How does a small protein grip a surface that mixes oily side chains with charged ones? Burying methionine and leucine is favorable, but burying an aspartate or a backbone amide costs it its water, which a binder must somehow replace. That problem is posed here by a response regulator from Sphingobacterium, possibly one domain of the full protein. All structures and outcomes below are computed predictions, and none comes from an assay.

The target sequence: MKRKKIFICDDDRGITDMLQMIFQLSDVDVVVENNSVLAYDAIVRLMPDVVIVDLWMPVVSGDLLIKNIKGNPLLRDVYVICISASRDGKAVATEAGADRFIAKPFDLDDVLHAIDEGPGIKII

The starting design, an 89-residue minibinder: MSKREKILELMREMLEEVREKKDNSKKMKLAKIQVLYDVYFFLNVDDDVPEDVKKQIYNKIKMQLKAVRDNDNERYEKLFEKLIKVVEQ

This is the structural model for those sequences.
Amino acid sequence: MKRKKIFICDDDRGITDMLQMIFQLSDVDVVVENNSVLAYDAIVRLMPDVVIVDLWMPVVSGDLLIKNIKGNPLLRDVYVICISASRDGKAVATEAGADRFIAKPFDLDDVLHAIDEGPGIKII
Amino acid sequence: MSKREKILELMREMLEEVREKKDNSKKMKLAKIQVLYDVYFFLNVDDDVPEDVKKQIYNKIKMQLKAVRDNDNERYEKLFEKLIKVVEQ
């Protein structure tokens, strides 16, 4: 069975360390990018199955990154999950084209559930 | 090193322990990481976050410690005690 690839873009290393640990409990490959400037080119190169994007990042915001992903026809199969502590985060993420929104603070099961149900990746 | 930084360093150590313990179930590992995430979020929460949200997170950690306490608990209780001292200041 081909291992699914998850790309995580969040400038908060504490959050990305914990998400990486959770995904390492499952049969998936995880790539983390803490620098939002580098994220789009890395996503095009990697062609991940899922992108998890924090909305508030310096320099390149999460909504701009989501718009760039969704505007690229080569990335049309990428499932985009937006995370945010922002009160307006769901509306911003939806307008940018995110497939799923998860509010911070989150239950880690909710992230796993989104990946299992949305793109059909068995993550258990 | 600040109290916050000491807690963060302890949490990094505890994350590695979760990875390395072979006899923990996947659900127990997830429960442990959830406690660590909630502590981390509480330490880094913006001043603009409503106080009732902060209280909900704090109470969630207290409840989750019961599940971890039954299995492998002393370090998680010490982590929570350190968090209490930071909050009380």
């Amino acid at each position: 069975m081909k291992r699914k690839k998850i790309f995580i873009c969040d400038d908060d290393r504490g959050i990305t360390d914990m998400l990486q640990m959770i995904f390492q409990l499952s049969d998936v490959d995880v790539v983390v990018e803490n620098n939002s400037v580098l994220a789009y080119d890395a996503i095009v190169r990697l062609m991940p199955d899922v992108v998890i994007v924090d909305l508030w990042m310096p320099v390149v915001s999460g909504d701009l990154l989501i718009k760039n992903i969704k505007g690229n026809p080569l990335l049309r199969d990428v499932y985009v999950i937006c995370i945010s502590a922002s009160r307006d985060g769901k509306a911003v993420a939806t307008e940018a084209g995110a497939d799923r929104f998860i509010a911070k603070p989150f239950d880690l099961d909710d992230v796993l559930h989104a990946i299992d149900e949305g793109p059909g990746i068995k993550i258990i | 090193m600040s109290k916050r930084e000491k807690i963060l360093e302890l949490m990094r150590e505890m994350l590695e322990e979760v990875r390395e313990k072979k006899d923990n179930s996947k659900k127990m590992k997830l429960a442990k990481i959830q406690v660590l995430y909630d502590v981390y979020f509480f330490l880094n929460v913006d001043d603009d976050v409503p106080e009732d949200v902060k209280k909900q997170i704090y109470n969630k950690i207290k409840m989750q410690l019961k599940a971890v306490r039954d299995n492998d608990n002393e370090r998680y209780e010490k982590l929570f005690e350190k968090l209490i001292k930071v909050v009380e200041q």

The binder's second helix lies across the target's Ile15, Met18, Met21, Ile22, Leu25 and Leu108, reaching loops that hold the target's Asp12 and Pro105. Substitutions are always in the binder. Each variant is made from, and compared with, the reference, meaning the best design so far.

Q: What happens with Gln34 to Arg and Leu36 to Val, both in helix 2?

A: The variant ranks far worse. Gln34 hydrogen-bonds to the target's backbone at Phe106 and Leu108. Arginine trades this for a salt bridge with the target's Asp109, and the binder shifts. Position 36 only grazes the target either way, so the lost backbone bonds are the likelier cause.

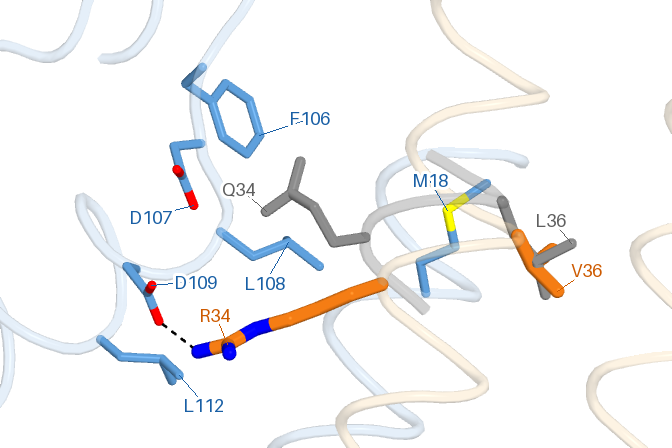
Gln34 to Arg and Leu36 to Val near target Met18, Phe106 and Asp109, with old side chains gray, new ones orange and target residues blue. In every panel, a dashed line is a polar contact in that particular model; the text goes by what most predictions agree on, which may be fewer bonds.

Q: What about Lys26 to Val, Tyr40 to Gln, Phe41 to Ile and Lys60 to Arg?

A: The modelled interface deteriorates sharply, and no reliable placement emerges. In the reference, these residues meet the target's Leu25, Asp12, Pro105 and Asp107, respectively. Removing two aromatic rings may cost packing, but blame cannot be assigned.

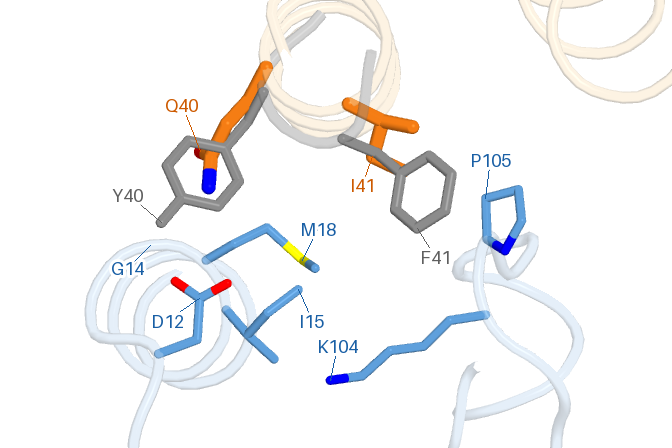
Tyr40 to Gln and Phe41 to Ile beside target Asp12, Met18 and Pro105.

Q: How does Arg19 to Gln, in helix 1, fare with Gln34 to Glu?

A: It underperforms badly in silico, with no dependable binding mode. Arg19 had rested on the target's Met21. Glutamate matches the shape of Gln34 but cannot donate a hydrogen bond, which plausibly matters against the target's backbone.

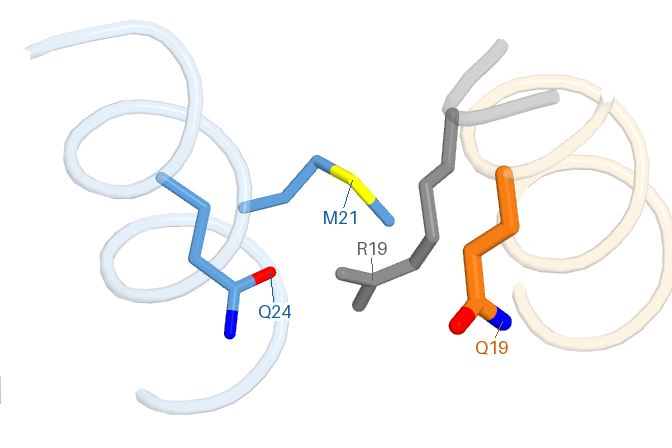
Arg19 to Gln near target Met21 and Gln24, overlaid on the reference pose.

Q: Suppose we make Leu30 to Asn and Gln34 to Met?

A: This ranks far worse, and the binder's position becomes uncertain. Leu30 had nestled among the target's Ile22, Leu108 and Leu112. The pair puts an amide where the partners are oily and an oily chain where hydrogen bonds were made, so either could be responsible.

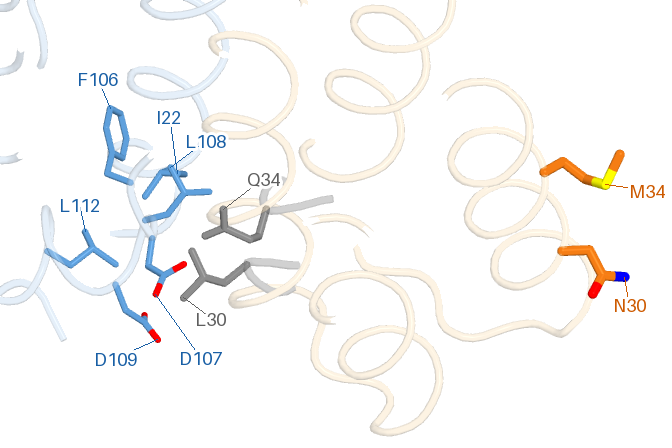
Leu30 to Asn and Gln34 to Met near target Ile22 and Leu108, overlaid on the reference pose.

Q: What follows from Glu16 to Lys and Tyr40 to Glu?

A: The ranking is essentially unchanged, and the reference stays. Position 16 is peripheral. Tyr40 had hydrogen-bonded to the target's Asp12, whereas glutamate sets a like charge beside it. New packing by the binder's Ile33 and Leu65 on the target's Met18 may compensate.

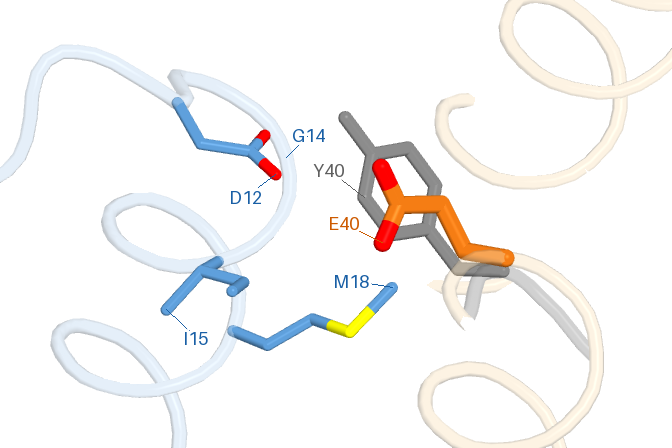
Tyr40 to Glu beside target Asp12, Ile15 and Met18.

Q: Take Leu15 to Phe with Tyr37 to His. What do you expect?

A: The modelled interface deteriorates greatly, leaving no trustworthy pose. Tyr37 had spanned the target's Ile15, Met18, Pro105 and Phe106, a hollow that smaller, more polar histidine probably fills poorly. Phenylalanine could also crowd the target methionines that the binder's Leu15 touched.

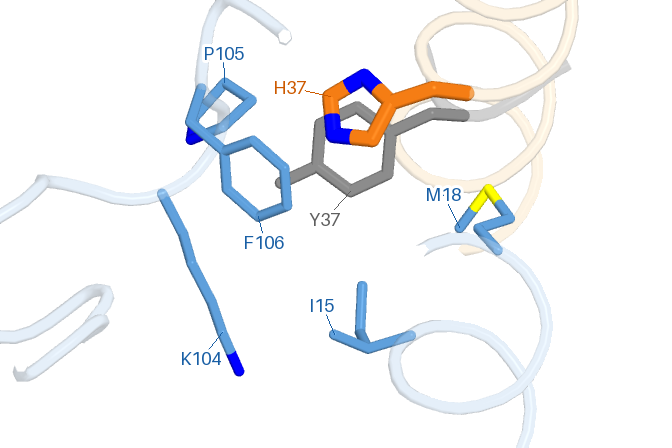
Tyr37 to His among target Ile15, Met18, Pro105 and Phe106.

Q: And Arg19 to Trp with Leu36 to Gln?

A: The pair ranks far worse, without a convincing docked position. A rigid indole may not fit where flexible Arg19 lay on the target's Met21. Leu36 hardly reaches the target, but glutamine there might disturb the binder's own packing.

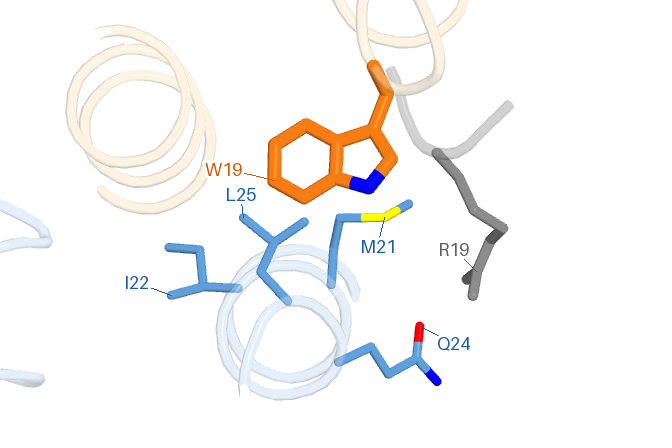
Arg19 to Trp near target Met21 and Leu25, overlaid on the reference pose.

Q: What of Leu15 to Trp, Lys29 to Thr, Ile33 to Gly and Gln34 to Arg?

A: Together they underperform heavily in silico, and the pose is unresolved. Glycine removes the side chain that covered the target's Met21, Ile22 and Leu108, and it tends to loosen helices. That is one suspect, alongside added bulk at 15, shorter reach at 29 and the loss of Gln34.

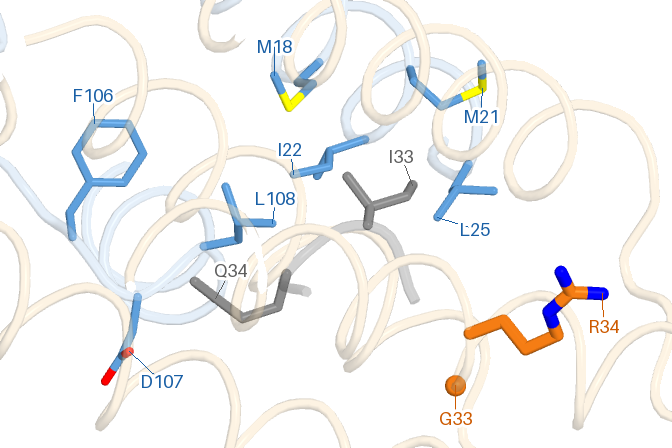
Ile33 to Gly and Gln34 to Arg near target Met21, Ile22 and Leu108, overlaid on the reference pose.

Q: Consider Leu30 to Ile, Tyr40 to Arg, Phe41 to Tyr and Val86 to Ile. Which way does it go?

A: The modelled interface improves, and this variant becomes the reference. Arg40 turns a hydrogen bond with the target's Asp12 into a salt bridge. Tyr41 keeps a ring on the target's Lys104 and Pro105, Ile30 retains only the target's Ile22, and Ile86 stays off the interface. The binder's Lys26 now bonds to the target's Ser26, and its Leu65 gains the target's Met18. Charge pairing is an attractive explanation, though it is not isolated.

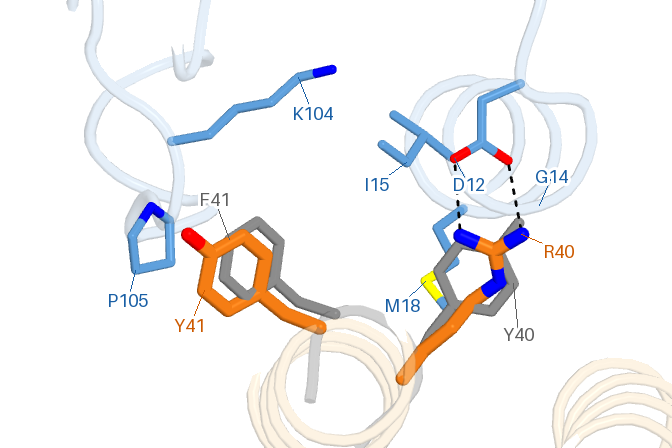
Tyr40 to Arg and Phe41 to Tyr beside target Asp12, Lys104 and Pro105.

Q: Now what about Ile30 to Val, Arg40 to Lys, Asn44 to Glu and Leu65 to Lys?

A: The variant ranks worse. Val30 still touches the target's Ile22, and Lys40 keeps the bridge to the target's Asp12, though Glu44 adds a negative charge nearby. Lys65, in helix 3, pairs with the target's Asp17 but leaves its Met18. An exposed salt bridge may be poor payment for lost hydrophobic cover.

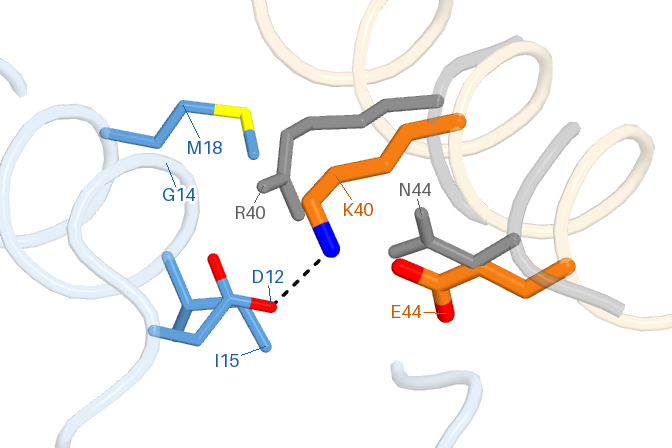
Arg40 to Lys and Asn44 to Glu near target Asp12 and Gly14.

Q: How do Lys26 to Glu and Leu36 to Ala compare?

A: They underperform in silico. Glu26 leans on the target's Leu25 but loses lysine's hydrogen bond to the target's Ser26. Ala36 remains marginal to the interface, so either the missing bond or poorer internal packing could explain the result.

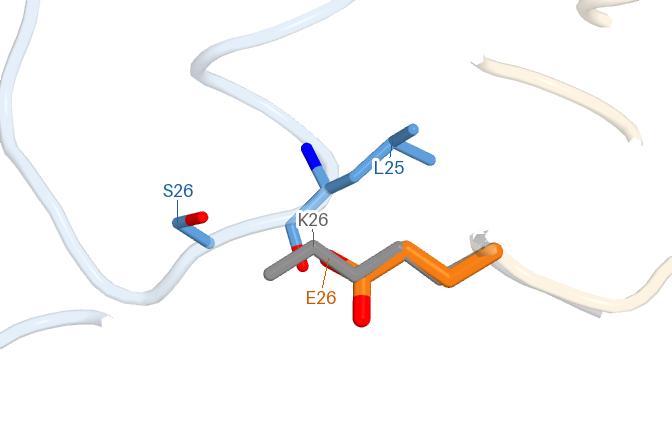
Lys26 to Glu beside target Leu25 and Ser26.

Q: What do Ile57 to Gly and Val68 to Ile do in helix 3?

A: This variant ranks better, and both substitutions are carried forward. Position 57 has no stable target contact before or after. Position 68 lies against the target's Met21 in both designs, and isoleucine's extra carbon may fit more snugly, though the contacts do not settle the cause.

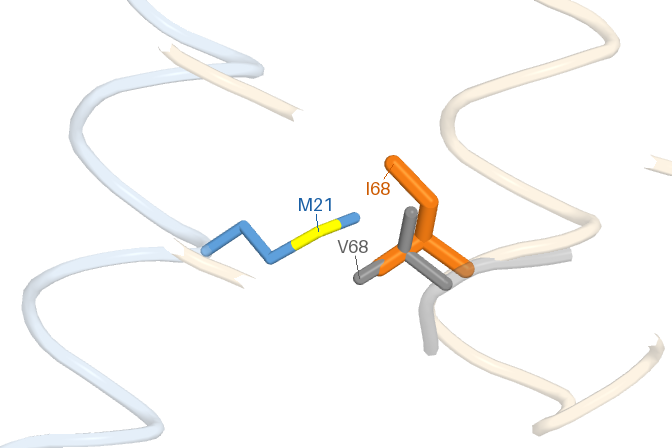
Val68 to Ile against target Met21.

Q: Next come Tyr41 to Leu and Arg69 to Gln. What results?

A: The modelled interface deteriorates markedly. Leu41 keeps the target's Pro105 but loses its Lys104, while position 69 only brushes the target with either residue. A flat ring probably covers this loop better than a branched chain.

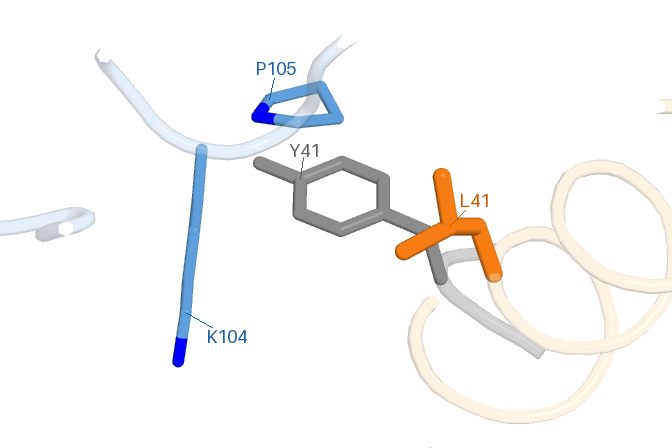
Tyr41 to Leu beside target Lys104 and Pro105.

Q: What if Arg40 to Lys accompanies Pro50 to Ser, in a binder loop?

A: The combination ranks far worse. Lys40 still pairs with the target's Asp12, and position 50 is away from the interface. However, the binder's Leu65 and Ile68 lift off the target's methionines. Perhaps the proline helps hold helix 3 in place.

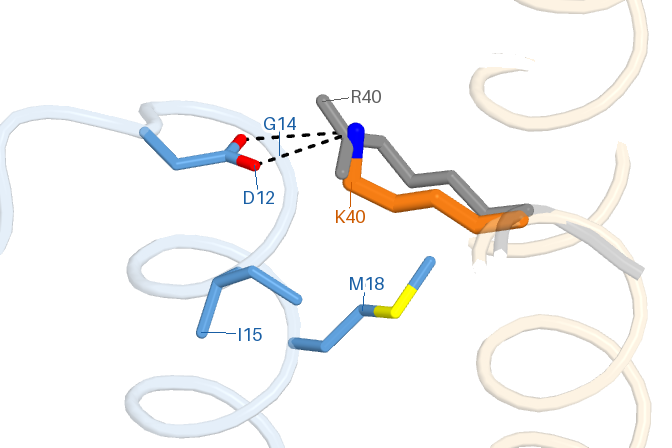
Arg40 to Lys near target Asp12, Ile15 and Met18.

Q: And if Arg40 to Lys accompanies Asn44 to Asp?

A: It outperforms the reference in silico and replaces it. Lys40 keeps the salt bridge to the target's Asp12 and packing on its Gly14 and Met18, and adds its Ile15. Asp44 brings a like charge near that same target aspartate, which does not explain a gain. Given the earlier lysine variants, the effect of Lys40 seems to depend on accompanying substitutions.

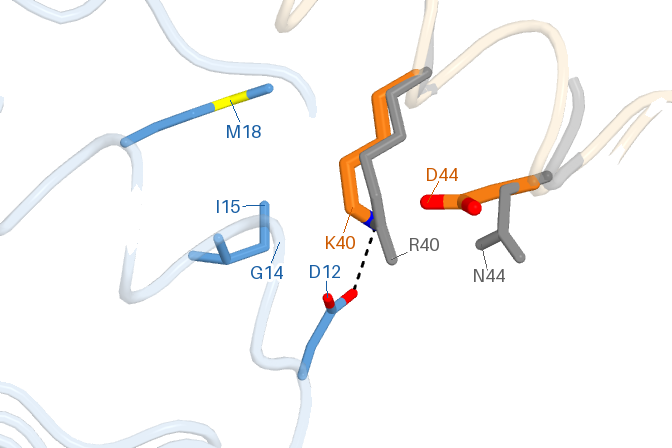
Arg40 to Lys and Asn44 to Asp near target Asp12, Ile15 and Met18.

Q: What becomes of Lys26 to Ala, Ile33 to Thr, Gln34 to Asn and Lys40 to Ser?

A: The design ranks far worse and has no credible pose. Each side chain shrinks, presumably falling short of its target partners: Ser26, the methionine patch, the backbone around Phe106, and Asp12, respectively.

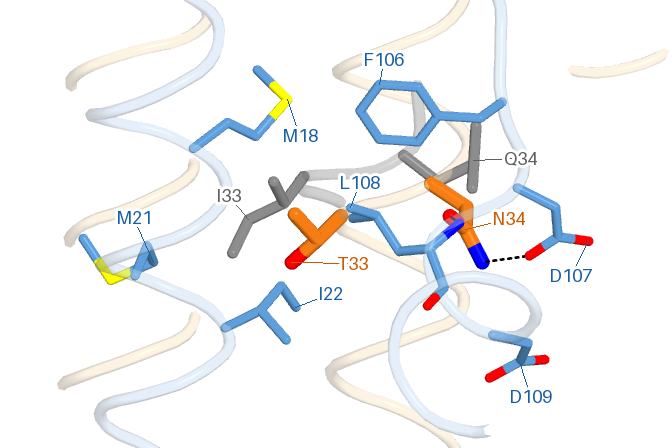
Ile33 to Thr and Gln34 to Asn near target Met18, Ile22 and Phe106.

Q: How about Lys26 to Glu, Ile30 to Leu, Gln34 to Val and Leu65 to Met?

A: The modelled interface deteriorates severely. Leu30 and Met65 keep their predecessors' hydrophobic partners. Val34 touches the target's Leu108, but its side chain cannot hydrogen-bond to the backbone there. The bond to the target's Ser26 and the bridge to its Asp12 also vanish, suggesting that packing alone cannot replace these polar links.

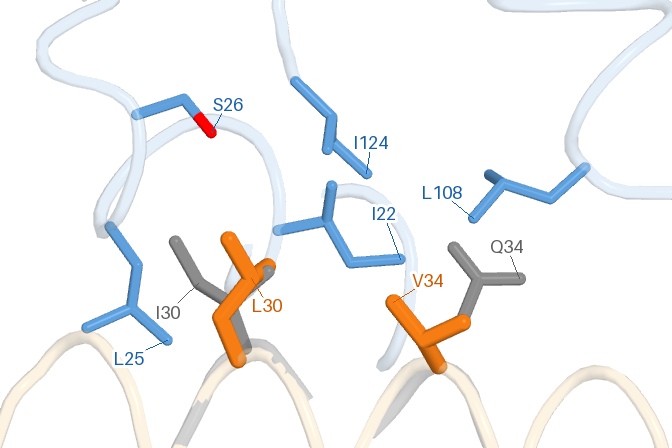
Ile30 to Leu and Gln34 to Val near target Ile22 and Leu108, with the old binder overlaid on the new pose.

Q: What is the effect of Lys40 to Arg and Ile86 to Val?

A: The variant ranks worse. Arginine keeps the bridge to the target's Asp12 but gives up packing on its Gly14, Ile15 and Met18. Lysine's slimmer chain may suit this setting, although Val86, outside the interface in helix 4, could also contribute.

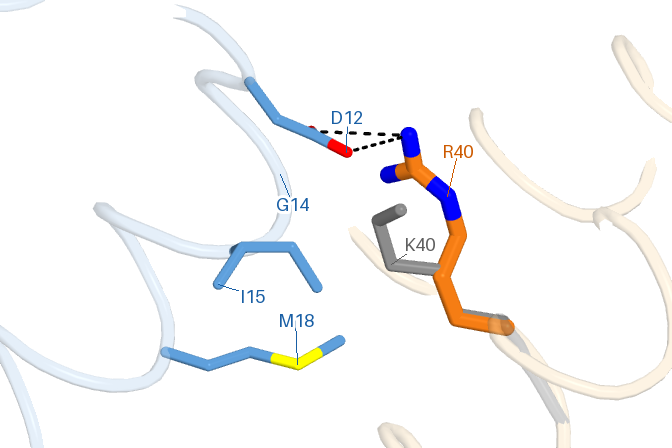
Lys40 to Arg beside target Asp12, Gly14 and Met18.

Q: What about Leu36 to Glu, Lys40 to Glu, Tyr41 to Val and Leu65 to Tyr?

A: These underperform drastically in silico, with no secure placement. Glu40 cannot pair with the target's Asp12, but an earlier variant tolerated glutamate there. Losing the ring at 41, charging position 36 or crowding the target's methionines at 65 may matter as much.

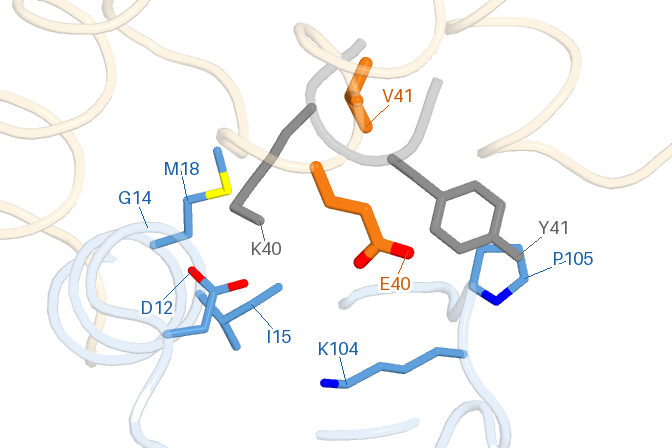
Lys40 to Glu and Tyr41 to Val near target Asp12 and Pro105, overlaid on the reference pose.

The best design overall carries Leu30 to Ile, Tyr40 to Lys, Phe41 to Tyr, Asn44 to Asp, Ile57 to Gly, Val68 to Ile and Val86 to Ile. It ranks far better than the start, and its interface is confidently predicted.

Its sequence: MSKREKILELMREMLEEVREKKDNSKKMKIAKIQVLYDVKYFLDVDDDVPEDVKKQGYNKIKMQLKAIRDNDNERYEKLFEKLIKIVEQ

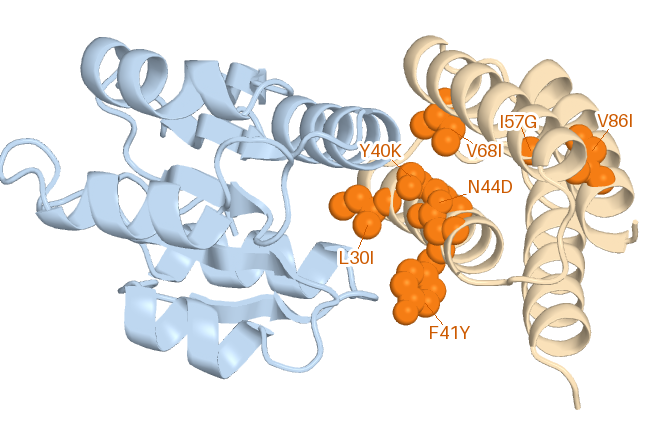
The final complex, with the target pale blue, the binder pale orange and side chains that differ from the start as orange spheres.

So what does this target want? The predictions favor a hydrophobic center, with binder Ile30, Ile33, Leu65 and Ile68 covering the target's Met18, Met21 and Ile22. They favor aromatic rings at binder positions 37 and 41 against the target's Pro105 loop, and Gln34 bonding to the backbone just beyond it. At the edges, they favor binder Lys26 reaching the target's Ser26, and a positive residue at 40, best as lysine alongside Asp44, pairing with the target's Asp12.

They disfavor replacing Gln34, shrinking Ile33, losing either ring, or trading hydrophobic cover for a new salt bridge, and they suggest keeping the binder's Pro50. Because every variant combines substitutions, each of these preferences remains an inference.